Substitutions in an antibody Fv modelled against the Tn916 excisionase

The starting design was an antibody Fv that sat against the C-terminal helix and tail of the excisionase from transposon Tn916 of Streptococcus agalactiae serotype V, also reaching a neighbouring loop. All structures and outcomes described here were computed, and none came from measurement.

Target: MKQTDIPIWERYTLTIEEASKYFRIGENKLRRLAEENKNANWLIMNGNRIQIKRKQFEKIIDTLDAI

Starting design: VH: EVQLVQSGAEVKKPGASVKVSCKASGYTDEKDIDHWVRQAPGQGLEWIGGIVAKLTLIKYRQKFQGRVTMTADTSTSTVYMELSSLRSEDTAVYYCARSYYDRRTRRPSYYLEVWGQGTLVTVSS VL: DVQVTQSPSSLSASVGDRVTITCRSSQSLSEEKARRRISWYLHKPGKAPQLLIYEASKRASGVPDRFSGSGSGTDFTLTISSLQPEDFATYYCMQVDDGPRTFGQGTKVEIK

In silico complex, binder last:
């Protein structure tokens, strides 16, 4: 399997667009959340590139509407 | 059951920073939310933000974005709020409060069940 | 941000009076979600706030049954059926919409 063929649900990191599709959260909302949480263990911030660690973010999804 | 104990009163000059601590005694669930709320003299209660320490998840009220930093030390069950670039209108009593994780709904509650004793922060020239 | 408005801003009452405080928010959540996200607090100077009512109508542990909450949608009410000397305080409602908590401006209940 080529690296570009890895299904989204098997990837370690997701772009904002991929995470938006996978978690069904708006891209702008994800960008704001990333800005508020730059040092979180579920993020990789690389300049203007934002990557979300899929497995770590899955652990917080149920909490997002309560915080 | 859980008791929240805050650090003592602070006097600061405009432009300085203040860091207030809130230590929990008793059991802490990984998904509990610790909140910060303040009350300036003659004003109502104002929510500043919240942190879920073990999930490294933080939310700030937009008004405070850029000036507030919340952190936690899970080994000591302590959360911190640091407010920078202080102004006289930041004079207030600062409270921490907790929303417990509810296993039936699988999310933290929306209400602030337990409160710390408050920390007076005075900003004056 | 949701806006939360309490009415009245202050009132004077005697021990034994029935007191009603209303809370109105600008949020557009379903009635079920709105009811789950409204709570009421009592606050006295020099003391920490105290949770009274959560999820619109449920009393917190240790809160006397003279305190009750009701309402739905955007309009909620806190009622004190027979005011006691320890009830002279400021009361706040709080609403949660999309994360941030918003308190009403408060209702000060003073002795007549």
């Amino acid at each position: 399997m080529k690296q570009t063929d890895i299904p989204i649900w098997e990837r370690y990191t997701l772009t904002i667009e991929e995470a938006s599709k996978y978690f069904r959260i708006g891209e702008n909302k994800l960008r704001r959340l990333a800005e508020e949480n730059k040092n979180a263990n579920w993020l990789i911030m690389n300049g203007n590139r934002i990557q979300i660690k899929r497995k770590q973010f899955e652990k917080i999804i149920d909490t997002l509407d309560a915080i | 059951e859980v008791q929240l104990v805050q650090s003592g009163a602070e006097v600061k000059k405009p432009g300085a920073s203040v860091k207030v601590s809130c230590k929990a005694s008793g059991y802490t669930d990984e998904k509990d939310i610790d909140h910060w709320v303040r009350q300036a003299p003659g004003q109502g209660l104002e929510w500043i933000g919240g942190i879920v320490a073990k999930l490294t998840l933080i939310k700030y009220r937009q008004k405070f974005q850029g000036r507030v930093t919340m952190t936690a030390d899970t080994s000591t069950s302590t959360v911190y709020m640091e407010l920078s670039s202080l102004r006289s209108e930041d004079t207030a009593v600062y409270y921490c409060a907790r929303s417990y994780y509810d296993r039936r709904t699988r999310r933290p509650s929306y209400y602030l069940e337990v409160w710390g004793q408050g920390t007076l922060v005075t900003v004056s020239s | 941000d949701v806006q939360v408005t309490q009415s009245p801003s202050s009132l004077s009452a005697s021990v034994g009076d029935r007191v009603t405080i209303t809370c109105r928010s600008s949020q557009s959540l379903s009635e079920e979600k709105a009811r789950r996200r409204i709570s009421w607090y009592l606050h006295k100077p020099g003391k920490a706030p105290q949770l009274l009512i959560y999820e619109a109508s449920k009393r917190a542990s240790g809160v006397p049954d003279r305190f009750s909450g009701s309402g739905s949608g955007t309009d909620f009410t806190l009622t004190i059926s027979s005011l006691q000397p320890e009830d002279f305080a400021t009361y706040y409602c709080m609403q949660v919409d999309d994360g941030p908590r918003t308190f009403g401006q408060g209702t000060k209940v003073e002795i007549k």

Heavy- and light-chain residues carry the prefixes H: and L:, and unprefixed residues belong to the target. Numbering is sequential along each chain and follows no antibody scheme.

In CDR-H2, H:Leu55 and H:Leu57 lay against Ile60 and Thr63 of the helix, with H:Leu57 extending to Leu64 and Ile67. H:Thr56 and H:Ile58 hydrogen-bonded to the loop spanning Asn37 to Trp42. At the tail, H:Arg107 and L:Arg37 formed salt bridges with Asp65. Each variant was built on and compared with the running best, initially this design.

The substitution L:R101Y, in CDR-L3, was predicted to be tolerated, without advantage. Arginine had hydrogen-bonded to the backbone of Ala66 and Ile67. Tyrosine kept the Ala66 bond and rested against both residues, apparently an even trade, and was not retained.

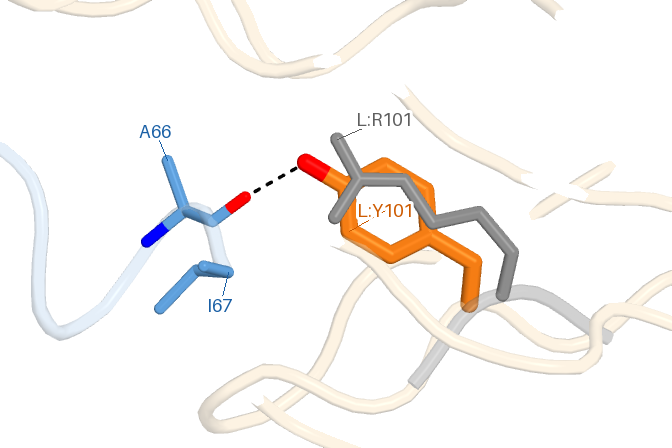
L:R101Y beside Ala66 and Ile67, with the old side chain in gray, the new one in orange and target residues in blue. Dashes in these pictures mark polar contacts in a single prediction; a bond that most other predictions lack is treated as absent in the text.

H:Y110V, in CDR-H3, left the score essentially unchanged. Valine touched Ala66 as tyrosine had, suggesting that this contact did not require an aromatic ring.

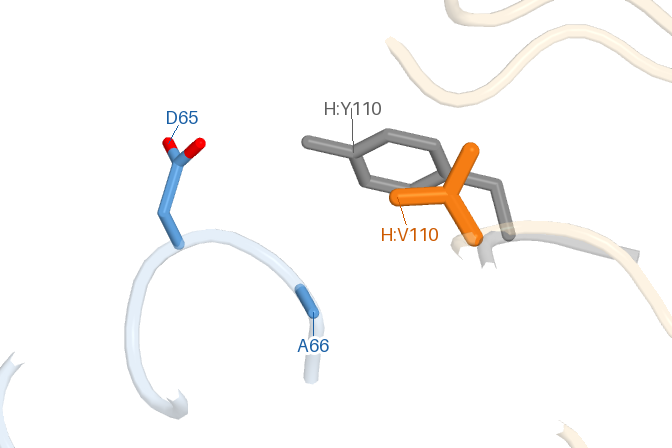
H:Y110V with Asp65 and Ala66.

With H:I58N, in CDR-H2, the modelled interface deteriorated. Both residues bonded to Asn37 through their backbone, and no contact was lost, so the contacts did not explain the decline.

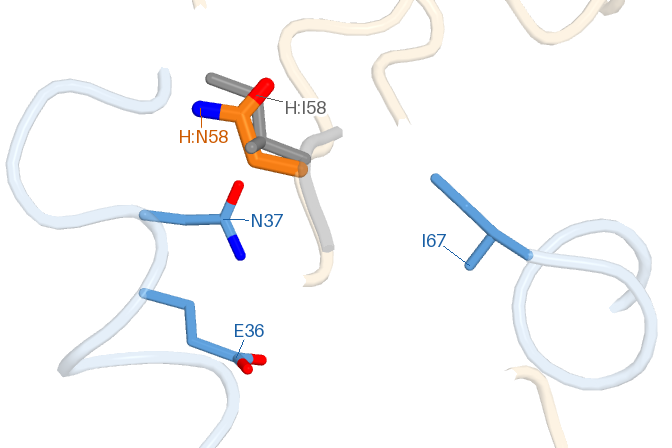
H:I58N with Glu36, Asn37 and Ile67.

L:R101I was predicted to be harmless but no improvement. Isoleucine could not reproduce arginine's hydrogen bonds to the tail and only grazed Ala66. Those bonds seemed dispensable, although a new salt bridge between H:Lys31 and Asp62 may have compensated.

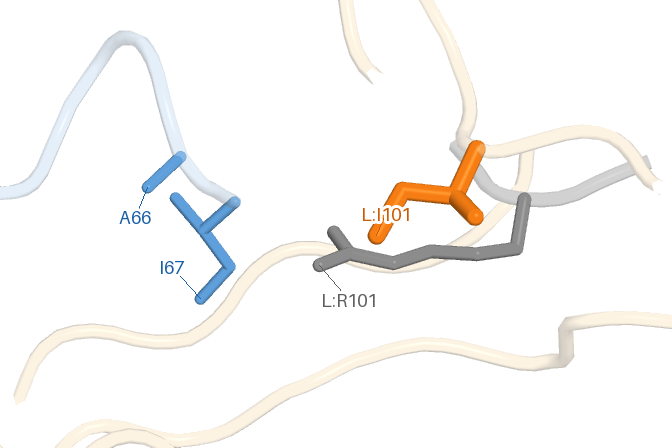
L:R101I with Ala66 and Ile67.

The CDR-H2 variant H:I51M scored about level with the starting design. Isoleucine and methionine alike made only glancing contact with Ile67, as expected of a peripheral position.

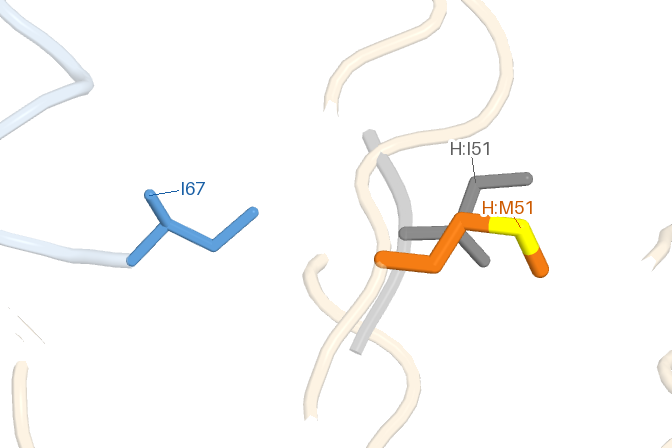
H:I51M near Ile67.

H:L55E was inferior by the score. Leucine had covered Ile60 and Thr63, whereas glutamate reached only Ile60, and the adjacent H:Thr56 lost its Ala40 contact and its backbone bond to Trp42. Placing a carboxylate against a largely nonpolar surface probably cost hydration that nothing repaid.

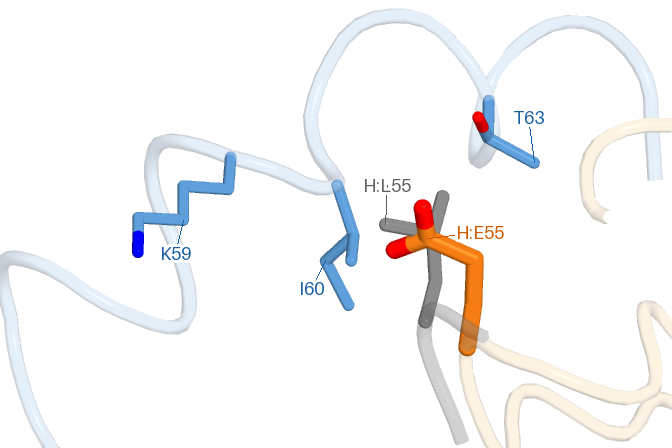
H:L55E with Lys59, Ile60 and Thr63.

H:L57F was predicted to be advantageous and became the running best. Phenylalanine kept leucine's contacts with Ile60, Leu64 and Ile67, gave up Thr63 and added Leu33 and Trp42. H:Val52 and H:Leu55 also closed on Leu64, although H:Ile33 lost hold of the tail. The larger ring appeared to fill a hydrophobic pocket between the target's helices more completely.

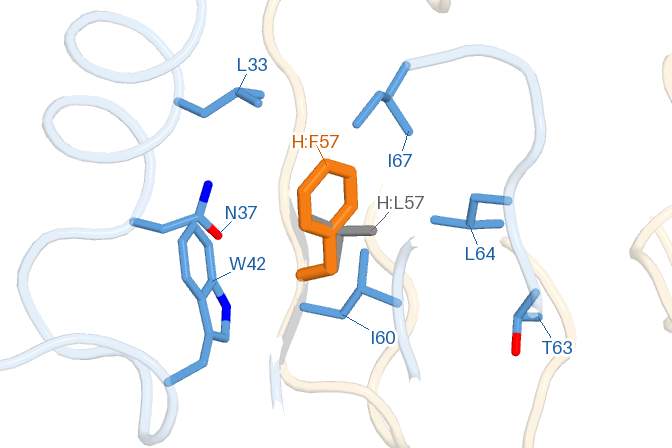
H:L57F among Leu33, Trp42, Ile60, Leu64 and Ile67.

In CDR-L1, L:R36S was predicted to be neutral and was not kept. Neither arginine nor serine engaged the target consistently from this position.

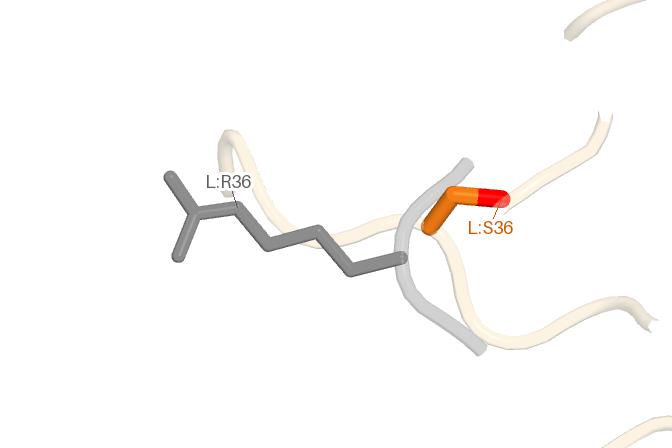
L:R36S, with no target residue near enough to be drawn.

H:T56Q together with the reversion H:F57L scored about the same as the running best, which stayed in place. Glutamine added packing against Asn41 and a hydrogen bond to its backbone, while leucine relinquished Leu33, Trp42 and Ile60. This variant alone could not separate the two effects.

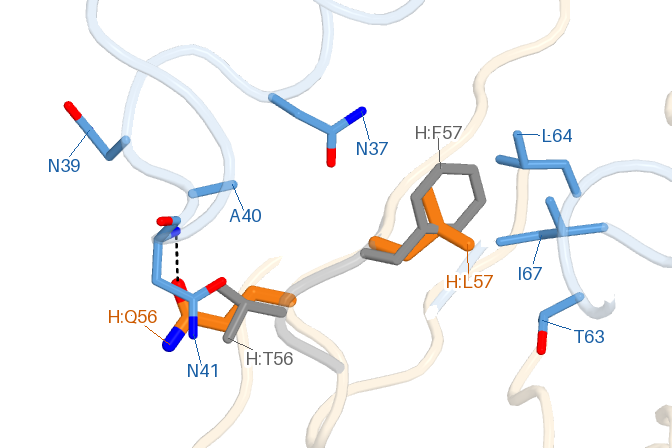
H:T56Q and H:F57L with Ala40, Asn41, Thr63, Leu64 and Ile67.

L:G99Y, in CDR-L3, was predicted to be severely damaging. Glycine had just brushed Ala66 and Ile67, and with tyrosine the complex could not be modelled reliably. The ring may have been crowded in these surroundings, but there were no dependable contacts to confirm this.

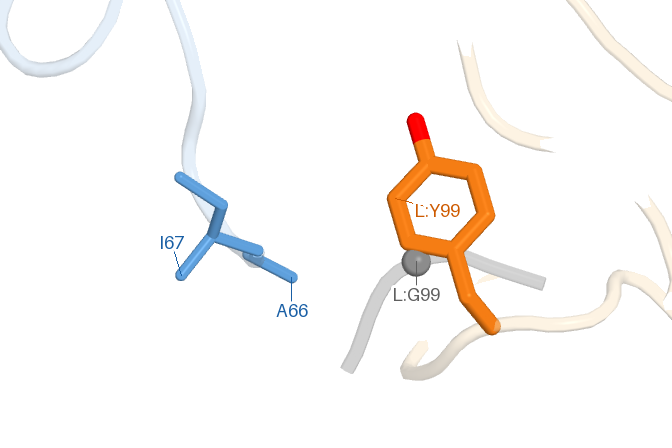
L:G99Y with Ala66 and Ile67.

The modelled interface improved with H:T56Q alone, which was carried forward alongside H:Phe57. Glutamine preserved threonine's Ala40 contact and backbone bond to Trp42, and its longer side chain lay along Asn41 and bonded to that residue's backbone. Nothing changed elsewhere, pointing to a better fit with the loop. In the earlier pair, this gain had probably offset the loss of phenylalanine.

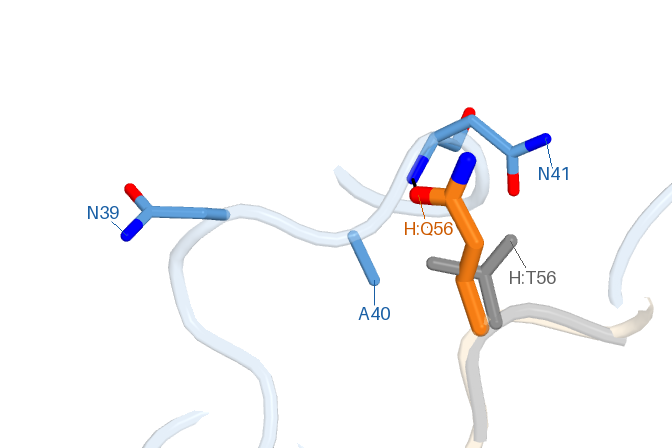
H:T56Q with Asn39, Ala40 and Asn41.

L:D98W, in CDR-L3, was predicted to be harmful. The main-chain bond to Ile67 survived, but aspartate's salt bridge with Lys29 gave way to a backbone hydrogen bond. A bulky neutral ring was presumably a poor replacement for the charge.

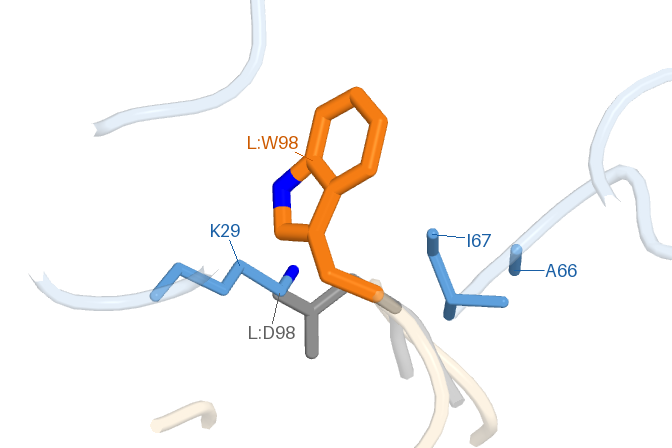
L:D98W with Lys29, Ala66 and Ile67.

By the score, H:L55H was far inferior. Histidine still touched Ile60 and Thr63, even hydrogen-bonding to the latter, but lost Leu64, and the salt bridge between L:Arg37 and Asp65 disappeared. As with glutamate, a polar group seemed ill suited to this face of the helix.

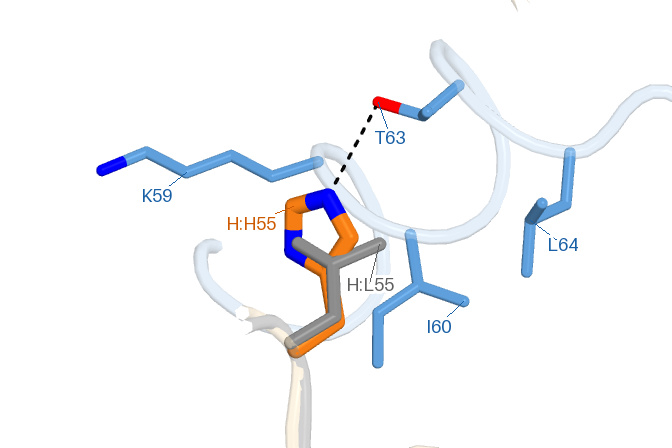
H:L55H with Lys59, Ile60, Thr63 and Leu64.

H:I58N, repeated on the current running best, was again predicted to be damaging. The backbone bond to Asn37 persisted, but H:Arg107 and L:Arg37 both lost their salt bridges with Asp65. The two results suggested an indirect role for isoleucine, perhaps in supporting the shape of CDR-H2.

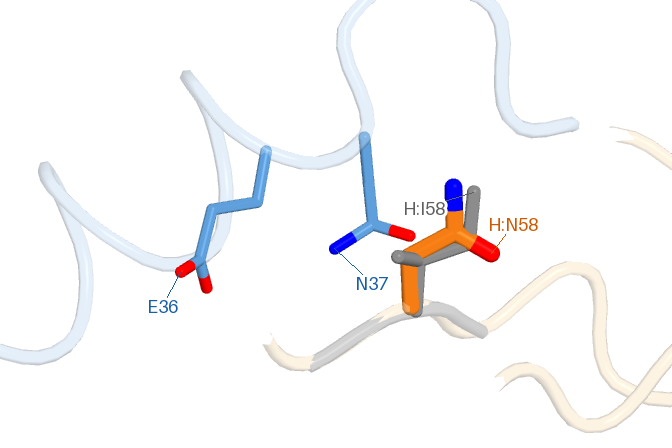
H:I58N with Glu36 and Asn37.

When H:L55E was likewise repeated, the modelled interface deteriorated sharply. Glutamate abandoned Ile60, Thr63 and Leu64 and lay against Lys59 without forming a salt bridge, reinforcing the inference that this position needed a nonpolar side chain.

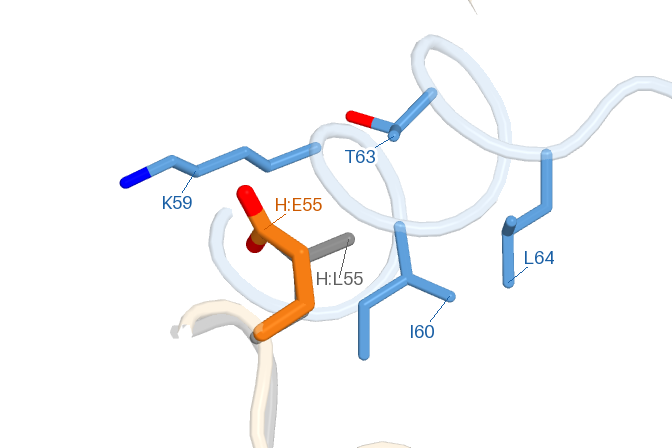
H:L55E with Lys59, Ile60, Thr63 and Leu64.

The combination of H:K31G, in CDR-H1, and H:F57H was predicted to be very harmful. Glycine kept little of lysine's contact with Thr63. Histidine hydrogen-bonded to Trp42 but lost Leu33, Leu64 and Ile67, and the Fv shifted on the target. A polar ring in the hydrophobic pocket was a plausible cause, although neither substitution was examined alone.

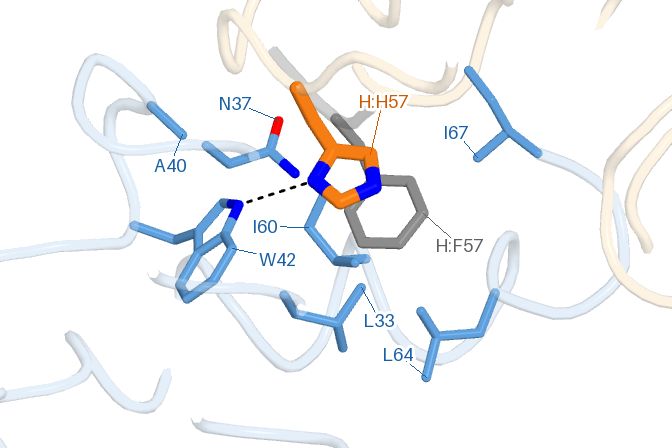
H:F57H among Leu33, Asn37, Trp42, Ile60, Leu64 and Ile67.

Pairing H:Q56N with L:D98W gave a markedly inferior score. The shorter asparagine lost Ala40 and the bond to the Asn41 backbone, while tryptophan retained neither the Lys29 salt bridge nor the main-chain bond to Ile67. Because L:D98W alone had cost less, shortening the amide side chain probably added to the damage.

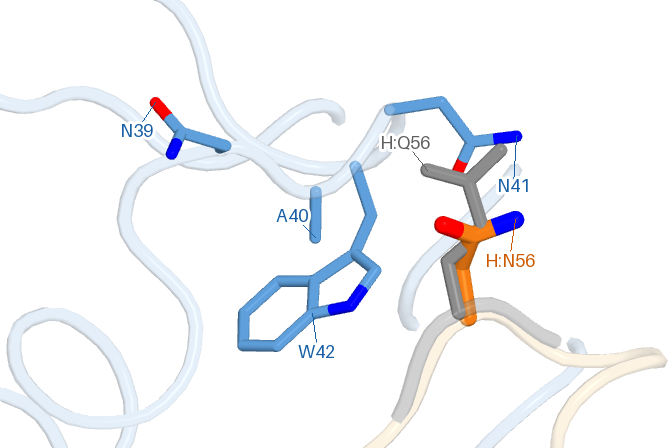
H:Q56N with Asn39, Ala40, Asn41 and Trp42.

L:G99Y combined with L:R101Y was predicted to be helpful, and both were retained. L:Tyr99 settled against Ala66 and Ile67, which glycine had scarcely reached, whereas neither L:Arg101 nor L:Tyr101 made a lasting target contact. H:Lys59 and H:Tyr110 gained hydrogen bonds to the tail backbone, although the salt bridge from L:Asp98 to Lys29 was lost. Singly, in earlier backgrounds, L:G99Y had been severely damaging and L:R101Y neutral. Replacing the arginine may therefore have let the loop accommodate L:Tyr99, though a contribution from H:Gln56, acquired in between, could not be excluded.

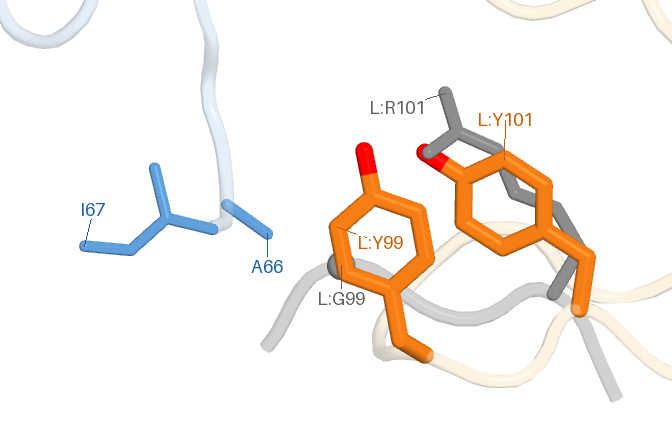
L:G99Y and L:R101Y with Ala66 and Ile67.

This variant, carrying H:T56Q, H:L57F, L:G99Y and L:R101Y, was the best overall. It was far superior to the starting design by the score, and its interface was predicted with confidence.

Final design: VH: EVQLVQSGAEVKKPGASVKVSCKASGYTDEKDIDHWVRQAPGQGLEWIGGIVAKLQFIKYRQKFQGRVTMTADTSTSTVYMELSSLRSEDTAVYYCARSYYDRRTRRPSYYLEVWGQGTLVTVSS VL: DVQVTQSPSSLSASVGDRVTITCRSSQSLSEEKARRRISWYLHKPGKAPQLLIYEASKRASGVPDRFSGSGSGTDFTLTISSLQPEDFATYYCMQVDDYPYTFGQGTKVEIK

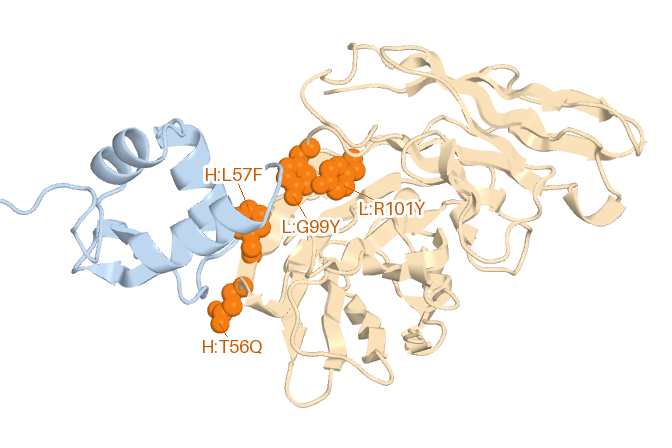
The final complex, with the target in pale blue, the Fv in pale orange and side chains that differ from the start as orange spheres.

Against this target, the predictions favored a hydrophobic centre in CDR-H2, with H:Phe57 in the pocket lined by Leu33, Trp42, Ile60, Leu64 and Ile67, and the aliphatic H:Leu55 on the helix. Beside these, they favored H:Gln56, an amide long enough to reach the Asn41 backbone, and H:Ile58 over asparagine. At the tail, the preferred design met Asp65 with H:Arg107, L:Arg35 and L:Arg37, and covered Ala66 and Ile67 with the ring of L:Tyr99, accompanied by L:Tyr101. The substitutions tried at H:Ile51, H:Tyr110 and L:Arg36 mattered little. The predictions disfavored charged or polar residues in the hydrophobic centre, even when these added a hydrogen bond, as well as tryptophan in place of L:Asp98 and L:Tyr99 introduced on its own.